A binder for the C-type lectin domain of human mannose-binding protein C faces a chemically mixed site, where aromatic and aliphatic side chains sit among amides and charges. Covering the greasy parts pays, but every polar group stripped of water along the way needs a new partner. Nothing here comes from an experiment: the structures and all effects on binding are computed.

Target sequence: VGNKFFLTNGEIMTFEKVKALCVKFQASVATPRNAAENGAIQNLIKEEAFLGITDEKTEGQFVDLTGNRLTYTNWNEGEPNNAGSDEDCVLLLKNGQWNDVPCSTSHLAVCE

Starting minibinder, 72 residues: QNSIDIVILNFGRNGPALVRVRPSPDRPGWVRLEIIERYDDDEGRWRPAPPQVIEVPERILRAALRRLRAAQ

Here is the predicted structure of the unmutated complex.
Amino acid sequence: VGNKFFLTNGEIMTFEKVKALCVKFQASVATPRNAAENGAIQNLIKEEAFLGITDEKTEGQFVDLTGNRLTYTNWNEGEPNNAGSDEDCVLLLKNGQWNDVPCSTSHLAVCE
Amino acid sequence: QNSIDIVILNFGRNGPALVRVRPSPDRPGWVRLEIIERYDDDEGRWRPAPPQVIEVPERILRAALRRLRAAQ
Repeated sequence: VGNKFFLTNGEIMTFEKVKALCVKFQASVATPRNAAENGAIQNLIKEEAFLGITDEKTEGQFVDLTGNRLTYTNWNEGEPNNAGSDEDCVLLLKNGQWNDVPCSTSHLAVCE
Repeated sequence: QNSIDIVILNFGRNGPALVRVRPSPDRPGWVRLEIIERYDDDEGRWRPAPPQVIEVPERILRAALRRLRAAQ
């Protein structure tokens, strides 16, 4: 995978604003594809951060922002629970595991 | 939020490295680059040594990048 990188400016914002910020960096929202990438993002963040993963198109089916299925996941135990039907976005938690959350919440921006 | 943090994977055999970019705290118009290497082990601990630091005048860095693009 060459010289992959992840970046953050430390700002906390809604998912739509995270997408817009990453476009300004000519990048996209960070999406870990394996455990090493998940760990790199985990070590970069001081707060939970949005990942570039949603189920907005098909509820319960989480995909990357280009619509492709995921081959790597690191869901927290019992997640995604989809307790509210509006929890279409995904956070990487400080412990490196994933939770689903509403996209309207505000969390750390990380780009790739 | 005066800084941009970048982690770079595949930084040789030492695993990922963190690069922090921010304005120089002591020299207006300069950019500070900090490099923090990480030793990968079971717990992912950072190296205890201080980061490597370079400061560069922002205008000079921008001019250099423009020249490299123009040479393409």

The starting design has no reliably predicted binding mode. Each mutant is compared with the parent sequence, meaning the best design up to that point.

The first mutant is V7N/I8W, in the binder's first strand, and it is predicted to underperform the parent sequence. Neither design docks convincingly, so contacts cannot explain why. Swapping valine for a polar residue less suited to strands may hurt, as may the bulk of tryptophan, but the two effects cannot be separated.

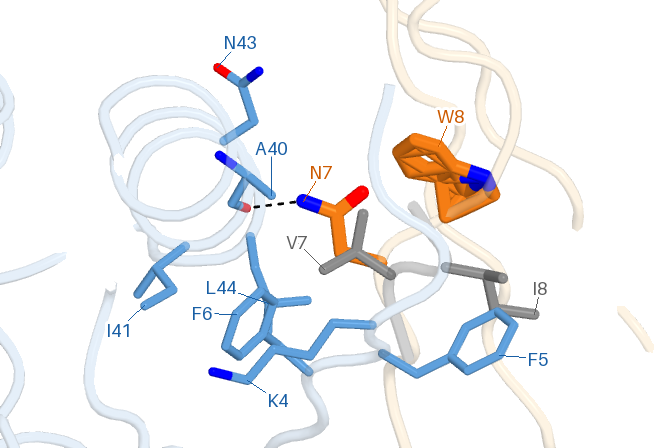
V7N/I8W with target Lys4, Phe5, Phe6, Ala40, Ile41, Asn43 and Leu44, showing old side chains in gray, new ones in orange and target residues in blue. In every panel, a dashed line is a polar contact in that particular model; the text goes by what most predictions agree on, which may be fewer bonds.

In simulations of the complex, L9H, in the loop after that strand, is predicted to bind less favorably than the parent sequence. Placement on the target is still uncertain, so a preference for leucine over the more polar histidine is only an inference. The starting design stays.

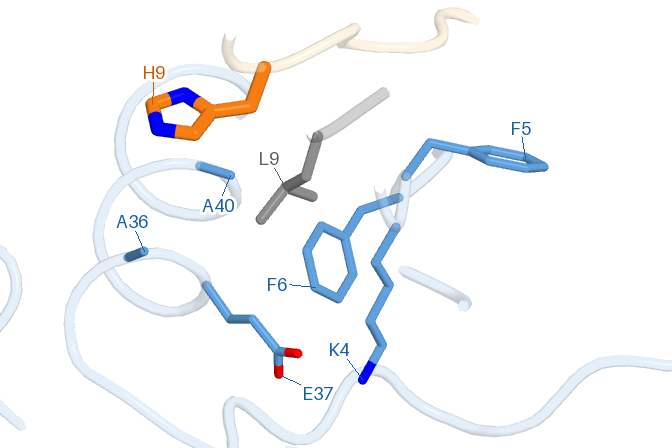
L9H with target Lys4, Phe5, Phe6, Ala36, Glu37 and Ala40.

With S3T/D5Y, predicted binding appears enhanced, and a defined complex emerges. Binder Thr3, in the opening loop, only grazes target Thr8 and Asn9, while Tyr5, in the first strand, makes a main-chain hydrogen bond with the backbone of target Thr8. That bond does not require a tyrosine ring, and this mutant alone cannot apportion the credit. Both mutations carry forward.

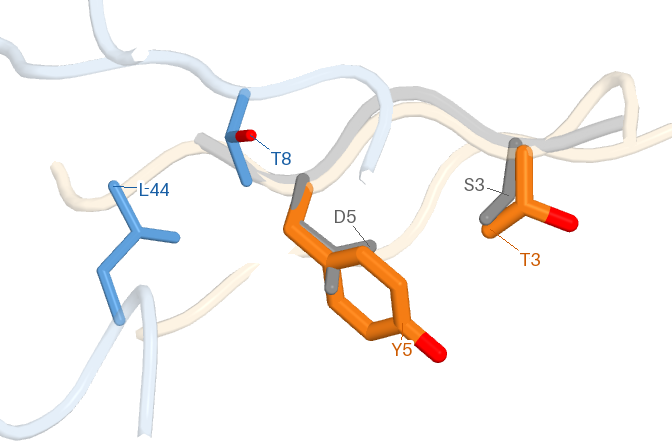
S3T/D5Y with target Thr8 and Leu44.

The reversion Y5D leaves the modelled complex about as stable as before. Aspartate keeps the backbone bond to target Thr8, although binder Glu37 and Trp46 lose their contacts with target Asn43. Since this mutant differs from the start only by S3T, threonine appears sufficient for the earlier gain, for reasons its faint contacts do not reveal. The parent sequence keeps Tyr5.

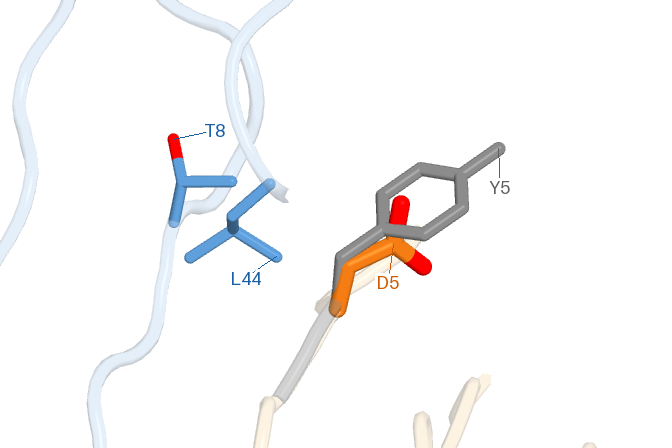
Y5D with target Thr8 and Leu44.

Y5D/L68F is predicted to fall short of the parent sequence. The bond to target Thr8 persists, and position 68, in the binder's helix, has no lasting target contact as either residue. Binder Ile8 gains packing against target Phe5, but Ile4 leaves target Leu7, Trp46 replaces Glu37 as hydrogen-bond partner of target Asn43, and Arg20 approaches the similarly charged target Lys46. With Y5D neutral alone, the phenylalanine is the likelier culprit in this background.

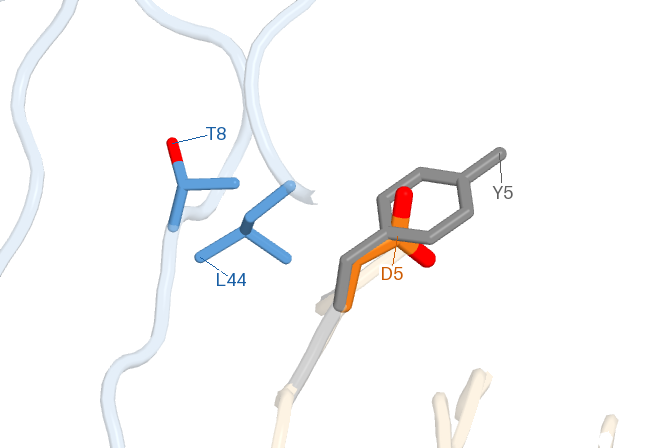
The Y5D mutation of Y5D/L68F, with target Thr8 and Leu44.

In the simulated complex, Y5D/D41E is predicted to bind more favorably than the parent sequence and replaces it. Asp5 retains the backbone bond to target Thr8, and binder Leu18 now rests against target Leu44. The comparison with Y5D alone points to D41E, yet this loop position makes no persistent target contact before or after, so its effect is presumably indirect.

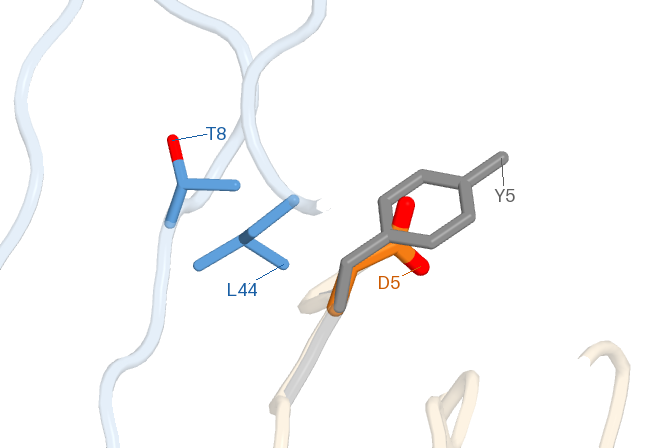
The Y5D mutation of Y5D/D41E, with target Thr8 and Leu44.

In the presence of D5R/L9Y, predicted binding appears greatly diminished, and the binder no longer has a dependable placement. In the parent sequence, Asp5 and Leu9 hydrogen-bond through their backbones to target Thr8 and Lys4, respectively, and Leu9 nestles against target Lys4, Phe6 and Glu37. Tyrosine may fit that spot poorly, which would agree with L9H, but the charge reversal at position 5 could also contribute.

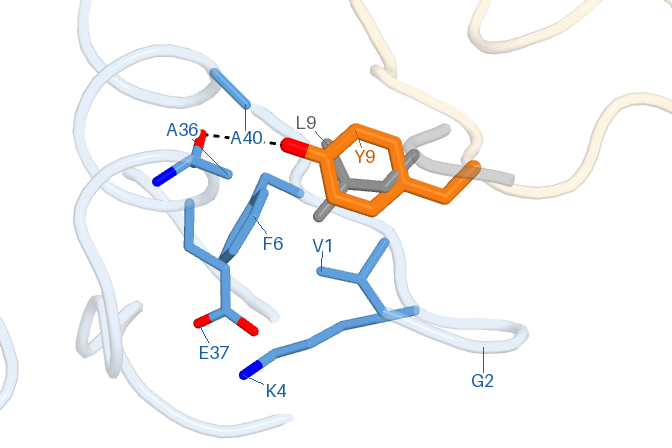
L9Y with target Val1, Gly2, Lys4, Phe6, Ala36, Glu37 and Ala40.

E37Q, in the binder's third strand, leaves the computed stability essentially unchanged and is not kept. Glutamine preserves the hydrogen bond to target Asn43 but gives up the salt bridge to target Lys46. Elsewhere, binder Gln1 and Asn10 gain hydrogen bonds while Val7, Leu9 and Leu18 lose some packing. The salt bridge seems dispensable, as is common when water competes for the charges.

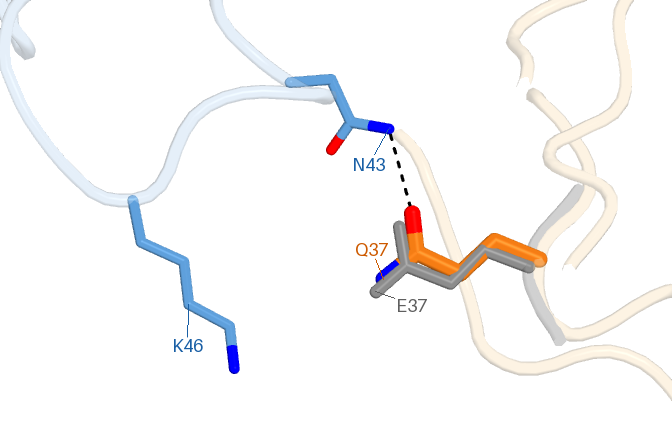
E37Q with target Asn43 and Lys46.

I8F, in the first strand, is predicted to outperform the parent sequence. Isoleucine only brushes target Lys4 and Phe5, whereas phenylalanine packs against Phe5. The longer, flat side chain probably bridges the gap to the target's ring and buries more nonpolar surface. Phe8 carries forward.

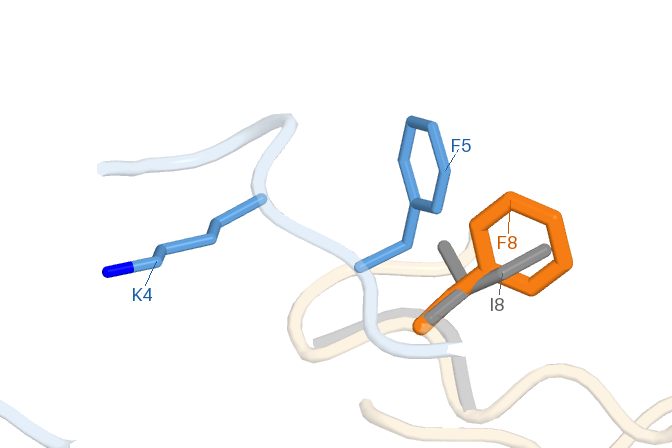
I8F with target Lys4 and Phe5.

Modelled with the target, F8I/A17L is expected to bind less favorably than the parent sequence. Position 8 returns to skimming target Lys4 and Phe5, and position 17, in the second strand, still has no steady partner on the target. New contacts from binder Gln1 to target Glu11 and from Leu9 to target Ala40 do not compensate. Losing the ring is the simplest explanation, though A17L is not tested alone.

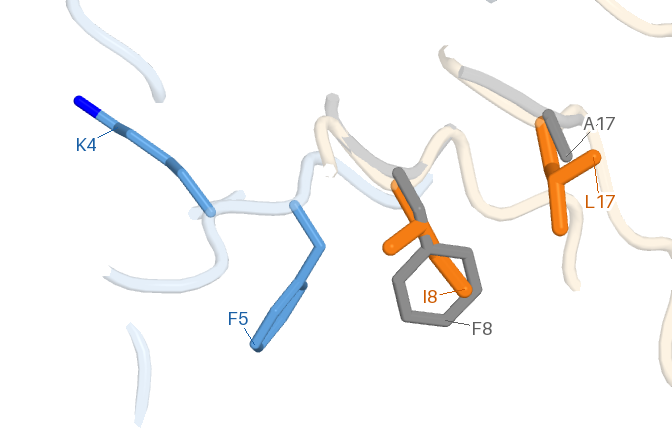
F8I/A17L with target Lys4 and Phe5.

With E37Q/L68F, predicted binding appears slightly enhanced, and both mutations are kept. Gln37 again holds target Asn43 without the salt bridge, and binder Arg20 comes close to target Lys46. Unlike the leucine it replaces, Phe68 lies against target Asn3, Lys4 and Phe5. Binder Leu65 also reaches Phe5, and Asn10 hydrogen-bonds to target Asn3. Why does Phe68 engage now and not in Y5D/L68F? Phe8 may help organize a hydrophobic cluster, although the backgrounds also differ at positions 37 and 41.

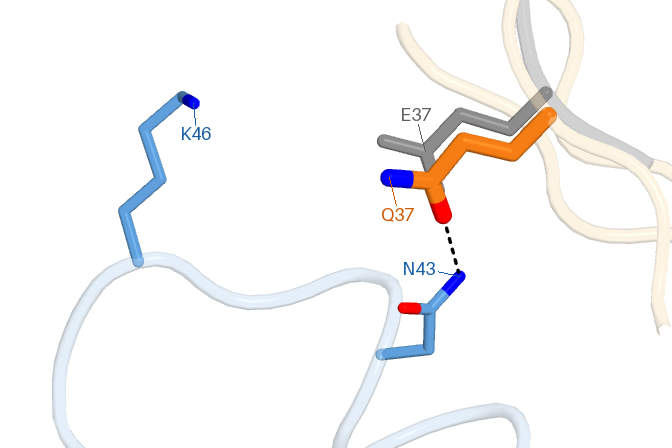
The E37Q mutation of E37Q/L68F, with target Asn43 and Lys46.

P16R, in a binder loop, is predicted to stabilize the complex and joins the parent sequence. Proline has no sustained target contact, arginine only just reaches target Ala36, and binder Leu9 loses its packing against target Lys4. These contacts do not explain the gain; freeing the loop from proline's constraint is one possibility.

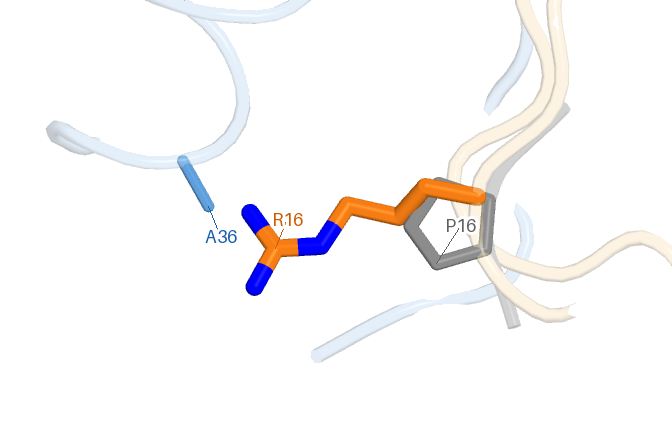
P16R with target Ala36.

Q37L is predicted to perform much like the parent sequence, which keeps Gln37. Leucine cannot make the side-chain hydrogen bond to target Asn43 and hardly meets it. Meanwhile, binder Leu9 trades target Glu37 for Val1 and Lys4, and Arg69 bonds to the backbone of target Glu112. Either the Asn43 bond is worth little or these shifts offset its loss.

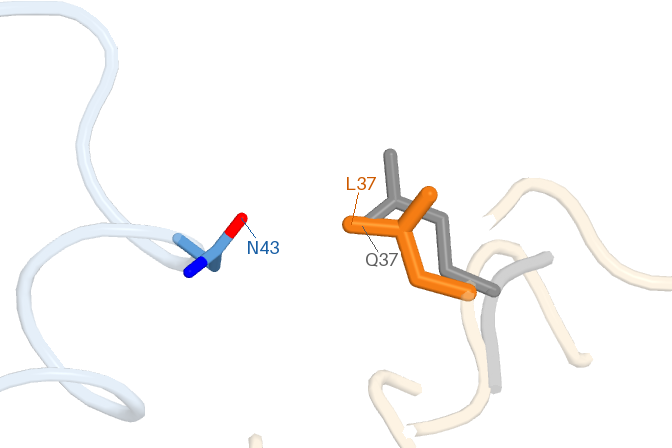
Q37L with target Asn43.

In simulations, T3D/I36V is predicted to bind less favorably than the parent sequence. Asp3 grazes target Thr8 and Asn9 as threonine does, plus Gly10, while position 36, in the third strand, remains without regular target contact. Binder Asn2 and Leu9 actually gain contacts, so the interface offers no clear cause. An unpaired charge or poorer packing within the binder could be responsible.

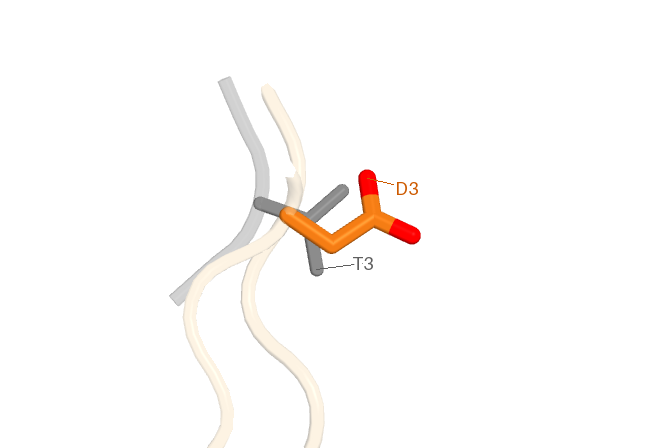
T3D, with no target residue near enough to be drawn.

The best design overall is therefore the one reached with P16R. It carries S3T/I8F/P16R/E37Q/D41E/L68F, has a confidently modelled interface, and is predicted to bind far better than the start.

Final sequence: QNTIDIVFLNFGRNGRALVRVRPSPDRPGWVRLEIIQRYDEDEGRWRPAPPQVIEVPERILRAALRRFRAAQ

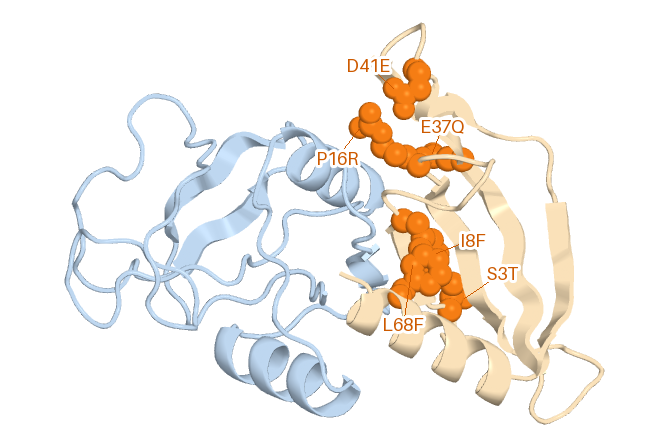
The whole final complex, with the target in pale blue, the binder in pale orange and side chains that differ from the start as orange spheres.

For this target, the predictions favor strand pairing flanked by hydrophobic packing. Binder positions 5, 7 and 9 form backbone hydrogen bonds with target Thr8, Phe6 and Lys4, and position 5 accepts either aspartate or tyrosine. Aliphatic side chains suit the surrounding surface: Ile4 against target Leu7, Val7 against Phe6, Ala40 and Leu44, and Leu9 just past the strand's end. Target Phe5 is the hub, gathering binder Ile6, Phe8, Leu65, Phe68 and Arg69, with the clearest evidence for phenylalanine at position 8. Binder Trp46 covers target Ala40 and Asn43, while position 37 tolerates glutamate, glutamine or leucine.

The predictions also favor Thr3, Arg16 and Glu41, despite little or no direct contact. They argue against polar rings at position 9 and against giving up Phe8. Asn7, Trp8, Arg5 and Asp3 deserve caution too, though each appears only in a double mutant.